Side-chain substitutions in a minibinder against a molybdenum cofactor carrier

An arginine on a loop marks the binding site of the molybdenum cofactor carrier from Geobacteraceae, alongside several glutamines and helices bearing aromatic and charged side chains. An 80-residue helical minibinder was varied against this site, each step being made on the best design so far, called the parent. All structures and effects on binding reported here came from computational prediction, not from laboratory measurement.

Target sequence: MMLKKVISGGQTGVDRAGLDAAMDAGIPVGGCCPKGRKSEDGTIPDIYPLQELSTTQYHIRTEKNVVESDGTLILNKGPLTQGTKATYEYTQQHHKAYLIVQLDAEQMIDPAQVVRWIEGQQIRVLNVAGPRESKFPEGIYREASLYLGKVFSMLKEDH

Starting binder sequence: SPLEYAEEAKEILKKNGISLKEFFKTYRKLKKNNPEKAIEDILKYLEKKGFDPDELEAMGHVLKDADQIEALEELAKEEQ

Computed backbone of the complex, before any changes:
């Protein structure tokens, strides 16, 4: 399997879904998090092997994860705003591969298309990004976990 | 575009009850006191005002980007 590692910032929602889905698929995980292992639900659990930065600033953590990946997969609902929009801009500024999956789109990009993107871009280190859990009353973690589970399962089957 | 990110920052500040005038007044004071920590210090100030993690991340992105912060400064002038 070409994909070697999945990274995120360890935030609730899509970040955590990416780490959990990758771990469930037996894919190594990592990434960096803010000083104090900050997230909206408190301290990021130690089971996530994230590098703690010397700063509490989320945007620095986000940029570092983009830069240290081969490509960024963004799972989104609703408009692209705030932190998720900043992630997208970092991919543009650093000329990094990106793909946005709009989970609430009528014609959503399916998991097989994501697999083809990962392979076509020769991504070894995948950064996963998107909204935090509390952004939506219904959350986004479960939806993202199911989607990413399908993606990672397909990647393992190709090998 | 720089303006698109600046407009989002303006709306974030407005949502949290902070005018562009108040924001820049505070930020300029912090820059004068310690320019190297000004971004960190203004983000701590905003966090104390109740900004959530996504809002702090968006504000940090704008503050770090020269074109985006300049666009936000231009929006502040237009409100006068």
């Amino acid at each position: 399997m070409m994909l070697k590692k999945v990274i995120s910032g360890g935030q609730t929602g899509v970040d955590r879904a990416g780490l959990d889905a990758a771990m469930d698929a037996g894919i190594p995980v990592g990434g960096c998090c803010p000083k104090g292992r900050k997230s909206e639900d408190g301290t990021i659990p130690d089971i996530y092997p994230l590098q703690e930065l010397s700063t509490t600033q989320y945007h620095i953590r986000t940029e570092k994860n983009v830069v240290e990946s081969d490509g960024t997969l963004i799972l989104n609902k609703g408009p692209l705003t705030q932190g998720t929009k900043a992630t997208y801009e970092y991919t543009q500024q650093h000329h990094k591969a990106y793909l946005i999956v709009q989970l609430d789109a009528e014609q959503m990009i399916d998991p097989a298309q994501v697999v083809r993107w990962i392979e076509g871009q020769q991504i070894r280190v995948l950064n996963v990004a998107g909204p935090r859990e509390s952004k939506f009353p219904e959350g986004i973690y479960r939806e993202a976990s199911l989607y990413l589970g399908k993606v990672f399962s397909m990647l393992k089957e190709d090998h | 575009s720089p303006l698109e990110y600046a407009e989002e920052a303006k709306e974030i500040l407005k949502k949290n009850g902070i005018s562009l005038k108040e924001f820049f007044k505070t930020y300029r004071k912090l820059k004068k006191n310690n320019p190297e920590k000004a971004i960190e210090d203004i983000l701590k100030y905003l966090e104390k005002k109740g900004f959530d993690p996504d809002e702090l991340e968006a504000m940090g992105h704008v503050l770090k980007d020269a074109d985006q912060i300049e666009a936000l400064e231009e929006l502040a002038k237009e409100e006068q």

In the starting model, binder helix 4 lay across the site, with E57 contacting the target's Y58, H59, R61, T62 and G83. Binder D52 and D54 paired with target R132. Helix 1 faced the target's Q82, K85 and E89, and helix 3 its K38 and Q57.

The first step combined E40→D in helix 3 with D52→G in the loop before helix 4, and scored below the parent. E40 had only grazed target Q57, whereas D52 had packed against R132 and formed a salt bridge with it. The variant could not be placed reliably on the target. Glycine leaves no side chain to meet the arginine, a possible cause, although the two substitutions were not separated.

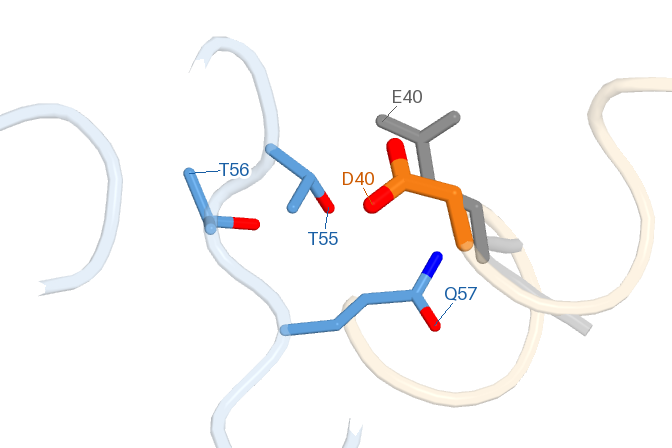
E40→D near target T55, T56 and Q57, with the old side chain in gray, the new one in orange and target residues in blue. Here and below, any dashes link polar atoms that lie close in one sampled model; the text counts only contacts that most of the models share.

With D52→Q and D54→E, the binder was predicted to bind far worse. Both aspartates had formed salt bridges with target R132, and D54, in helix 4, also paired with K135 and lay against Q82. No dependable binding mode emerged. Removing one charge while lengthening the other side chain may have disrupted the fit to these basic residues.

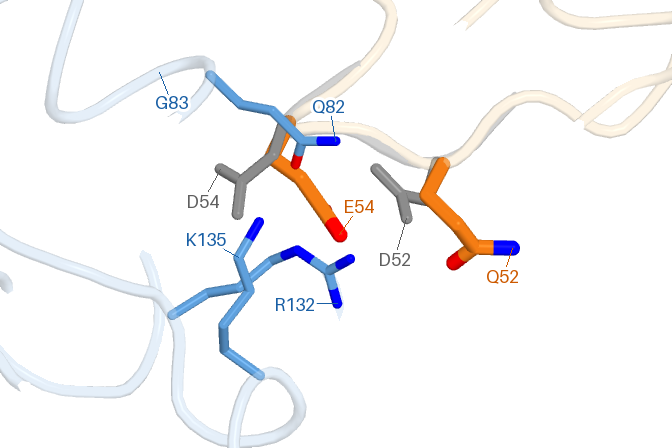
D54→E and D52→Q, laid onto the parent's pose, with target Q82, G83, R132 and K135.

The predicted effect of E40→R alone was negative. The glutamate had made only marginal contact with target Q57, yet the arginine variant had no well-defined position on the target. So faint a contact does not explain the result, though charge reversal near a site with several basic residues may have contributed.

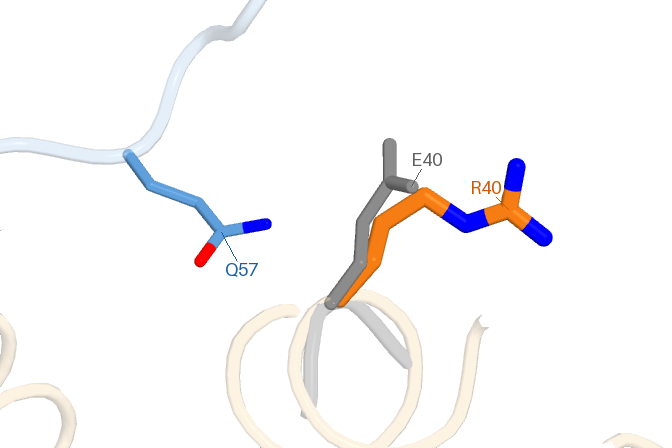
E40→R beside target Q57.

P53→S, at the start of helix 4, scored above the parent. Proline had rested against target Y58; serine kept that contact and added a hydrogen bond to Q11. A small hydroxyl-bearing side chain appeared to suit a position between an aromatic ring and a polar amide. The substitution was carried forward.

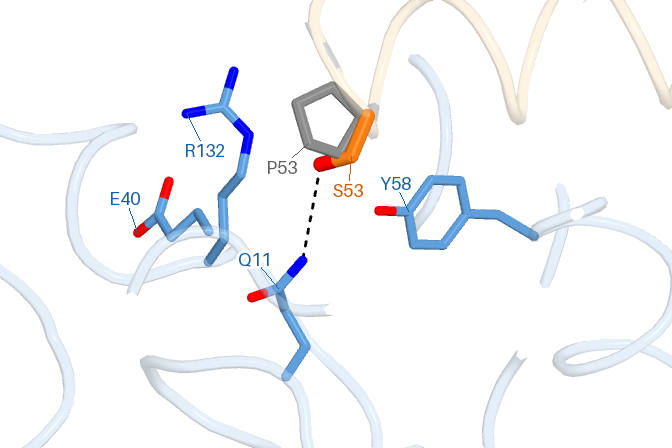
P53→S with target Q11, E40, Y58 and R132.

Next came G60→N and H61→R in helix 4, a pair that scored far below the parent. G60 had lain just within reach of target H59, while H61 had packed against A86, E89 and Y90 and hydrogen-bonded to Y90. The modelled complex became uncertain. A long, charged arginine may fit poorly over A86, and asparagine is a weak helix former, but neither was tested alone.

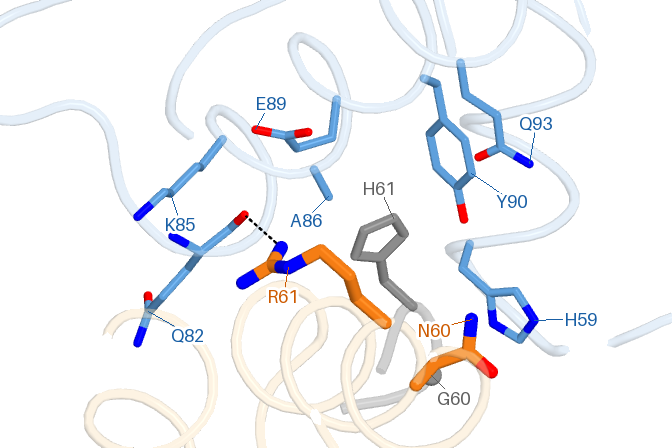
H61→R and G60→N with target H59, Q82, K85, A86, E89, Y90 and Q93.

I12→H in helix 1 was predicted to bind much worse. Isoleucine had packed against target Q82, and the histidine variant yielded no reliable complex. The polar ring probably could not replace the branched hydrocarbon, either against the glutamine or within the binder's own fold.

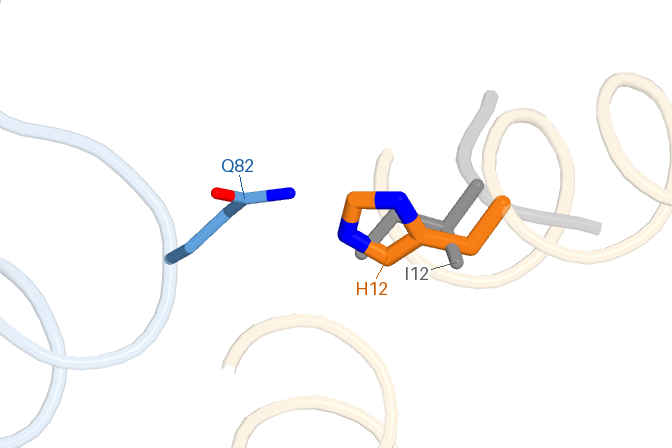
I12→H beside target Q82.

For D52→Y, the predicted effect was positive. The aspartate's salt bridge with target R132 gave way to tyrosine packing on the same residue, plausibly because an aromatic ring can lie against arginine's flat, charged end. Binder D54 regained a salt bridge with R132, its hydrogen bond to the G83 backbone now came from its own backbone, and E40 settled against Q57. Hydrogen bonds from binder H61 to Y90 and from D65 to Q93 were lost. Position 52 evidently did not need a negative charge, and Y52 was retained.

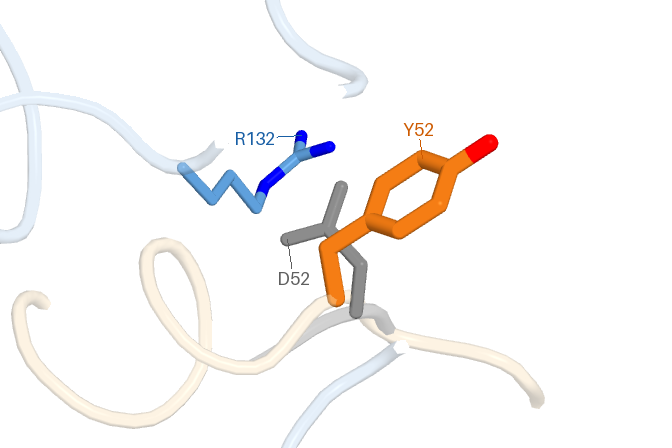
D52→Y beside target R132.

The following step introduced Y5→F in helix 1 with G60→Y and H61→L in helix 4, and scored far above the parent. F5 stayed against target K85 but lacked the tyrosine's hydrogen bond to E89. Y60 packed on H59, which glycine had scarcely reached, and L61 covered A86, where histidine had also touched E89 and Y90. Elsewhere, binder E8 traded its packing on Q82 for a salt bridge with K85, and K64 lost its salt bridge with target E63. Better nonpolar coverage of H59 and A86 is a reasonable explanation, though no single substitution can be credited. All three entered the parent.

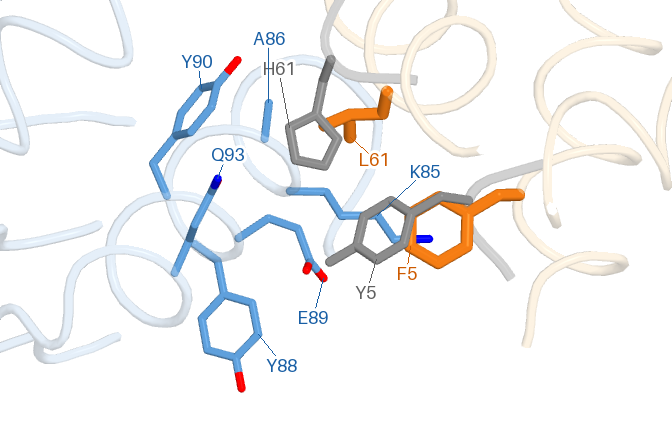
H61→L and Y5→F with target K85, A86, Y88, E89, Y90 and Q93.

A38→Y in helix 3 left the prediction essentially unchanged. Neither alanine nor tyrosine made a consistent contact with the target, so the added ring had nothing to engage there. The parent kept A38.

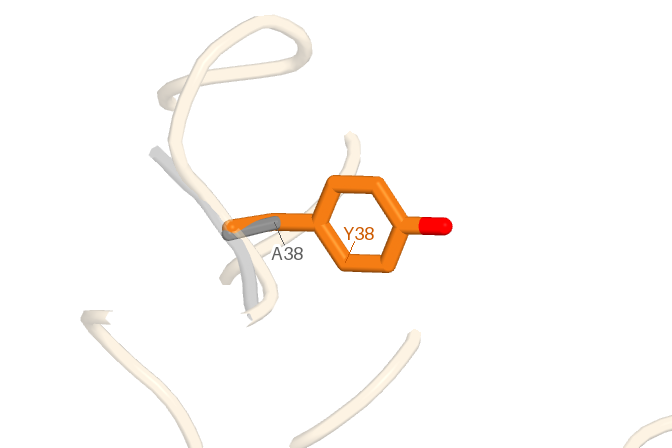
A38→Y, with no target residue close enough to be drawn.

A variant carrying K44→N in helix 3 and Q68→S in helix 5 was predicted to bind better. Lysine had only brushed target T56 and Q57, whereas the shorter asparagine hydrogen-bonded to Q57, amide to amide. Binder E8 also resumed packing on Q82. Position 68 had no lasting target contact in either form, which makes N44 the likelier contributor without isolating it. Both were carried forward.

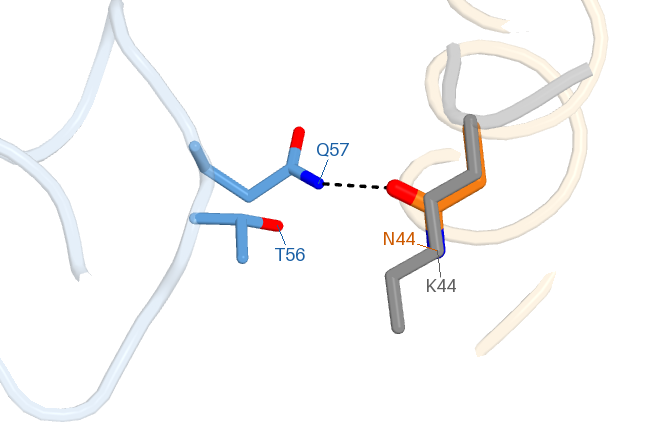
K44→N with target T56 and Q57.

Together, F5→I, L43→F and K64→F had a strongly negative predicted effect. In helix 1, F5 had packed on target K85 and E89 in this parent, but isoleucine hardly reached K85. In helix 4, phenylalanine lost K64's hydrogen bond to Q93 and found no stable contact. In helix 3, F43 packed on H59, which leucine had only skimmed, but binder E40 and N44 both lost their contacts with Q57. Any of these losses could have mattered.

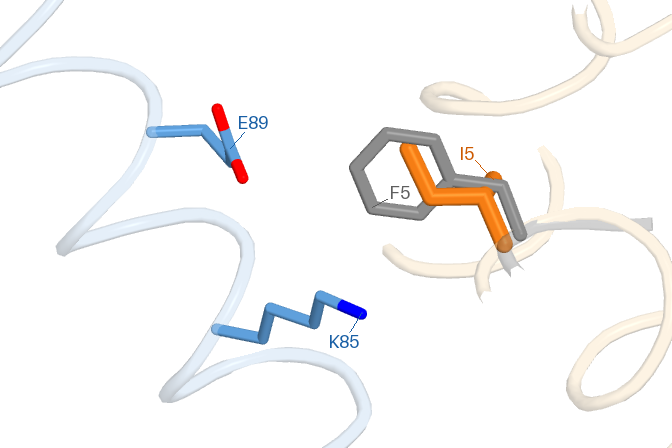
F5→I with target K85 and E89.

E57→Y, in helix 4, scored far below the parent. The glutamate had packed among target Y58, H59 and G83, with a salt bridge to R61 and a hydrogen bond to T62. With tyrosine, the binder could not be positioned with confidence. A bulky neutral ring cannot form the salt bridge and was probably too large for the space.

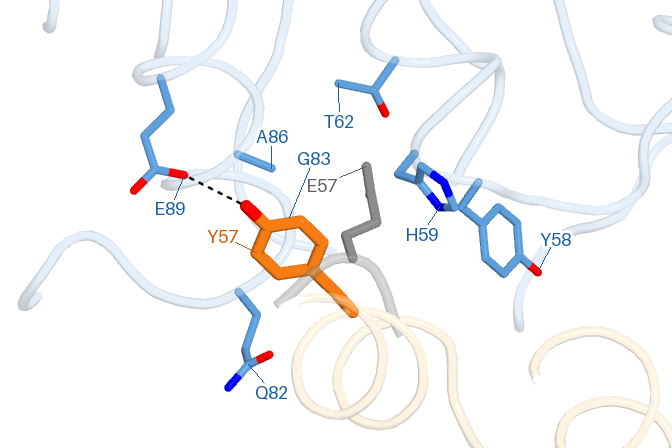
E57→Y with target Y58, H59, T62, Q82, G83, A86 and E89.

The helix 1 substitution E8→R was predicted to bind worse. Glutamate had lain against target Q82 and hydrogen-bonded to its backbone; arginine did neither and made only slight contact with T81. Binder D54 also lost its salt bridge with K135. Arginine cannot stand in for a carboxylate as a hydrogen-bond acceptor, and its charge may be unwelcome near K85.

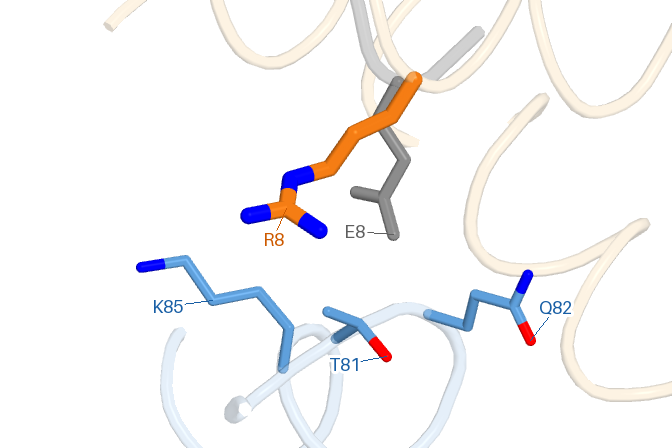
E8→R with target T81, Q82 and K85.

The combination of F5→A, E40→N and L43→F scored well below the parent, by a large margin. It removed the ring that lay on target K85 and E89, altered the residue packed on Q57, and enlarged a leucine close to Q57 and H59. No trustworthy complex was obtained, so the individual roles remained unresolved.

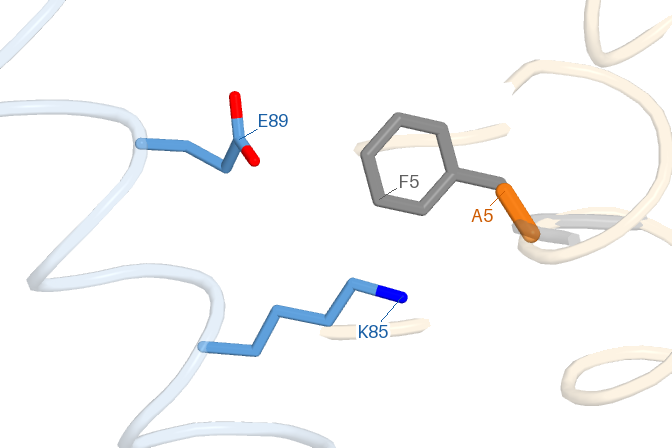
F5→A, laid onto the parent's pose, with target K85 and E89.

L43→W by itself was predicted to bind far worse. Tryptophan packed on target Q57, Y58 and H59, more extensively than leucine had, but the contacts of binder E40 and N44 with Q57 disappeared, as they had in the first F43 variant. A large ring here may wedge helix 3 away from its partners. More contact at one position did not make a better interface.

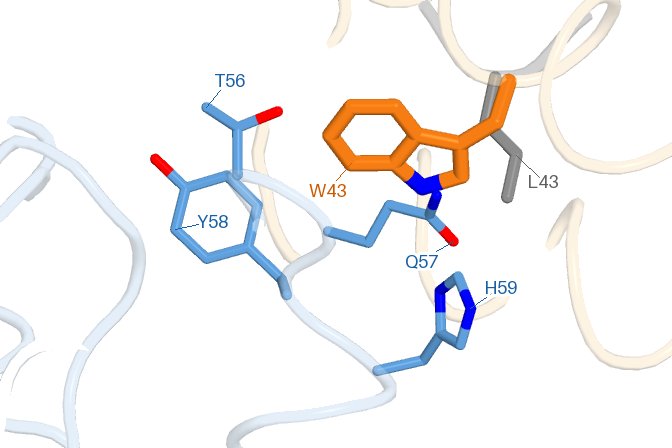
L43→W with target T56, Q57, Y58 and H59.

For E8→D, L43→H and N44→Q together, the predicted effect was negative. The shorter D8 formed a salt bridge with target K85 but gave up the contacts with Q82. H43 packed on Q57 and Y58, while the longer Q44 lost the hydrogen bond to Q57 and merely grazed T56. The results suggested that reach matters at positions 8 and 44, although the ring at 43 could also have been responsible.

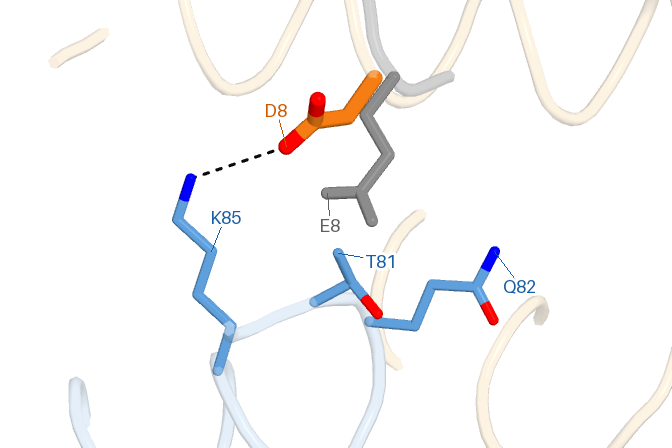
E8→D with target T81, Q82 and K85.

E57→D scored below the parent. Aspartate kept the hydrogen bond to target T62 and the packing on G83, and added a hydrogen bond to the H59 backbone. However, it lost the salt bridge with R61 and the packing on Y58 and H59. Taken with the tyrosine result, this implied that the position needs glutamate's length as well as its charge.

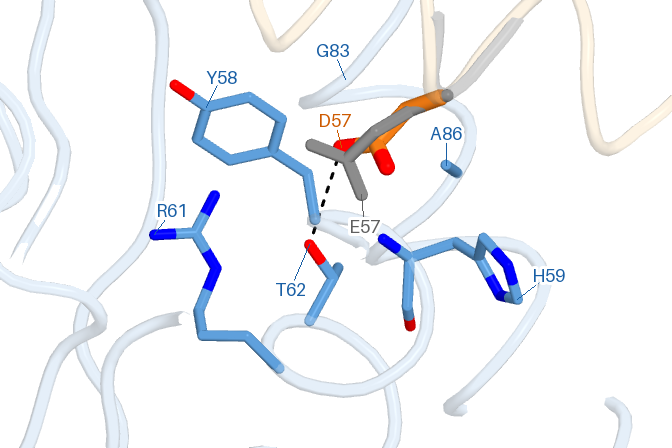
E57→D with target Y58, H59, R61, T62, G83 and A86.

The best design overall carried Y5→F, K44→N, D52→Y, P53→S, G60→Y, H61→L and Q68→S. It was predicted to bind far better than the starting design, with a confidently modelled interface.

Final binder sequence: SPLEFAEEAKEILKKNGISLKEFFKTYRKLKKNNPEKAIEDILNYLEKKGFYSDELEAMYLVLKDADSIEALEELAKEEQ

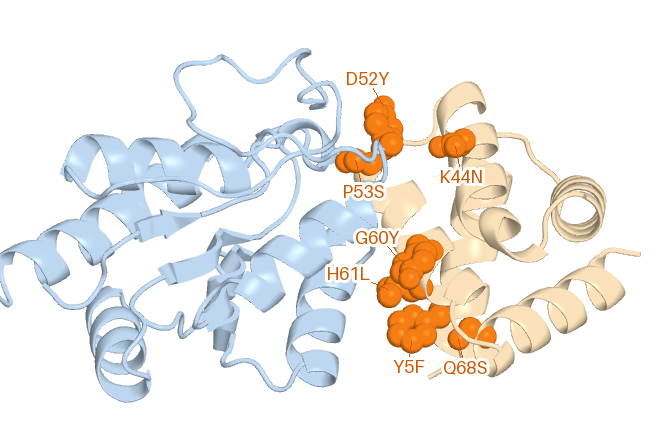
The final complex, with the target in pale blue, the binder in pale orange and side chains that differ from the start as orange spheres.

For this target, the predictions favored an interface centered on binder helix 4: a glutamate at 57 reaching target R61 and T62, an aspartate at 54 paired with R132 and K135, and a serine at 53 bonded to Q11. They also favored an aromatic ring at 52, in the preceding loop, against R132. Tyrosine at 60 on H59, leucine at 61 on A86 and phenylalanine at 5 on K85 and E89 were favored as a group. On the flanks, the preferred design held target Q82 with binder E8 and I12, Q57 with E40 and N44, K38 with E47, and Q93 with K64.

The predictions disfavored arginine at binder positions 8 and 40, histidine at 12, and either a shorter acid or a bulky ring at 57. Every variant with a ring at 43 or a smaller side chain than phenylalanine at 5 also scored lower, though only L43→W was tested alone. Overall, they favored side chains that met nearby target residues without displacing the polar contacts already in place.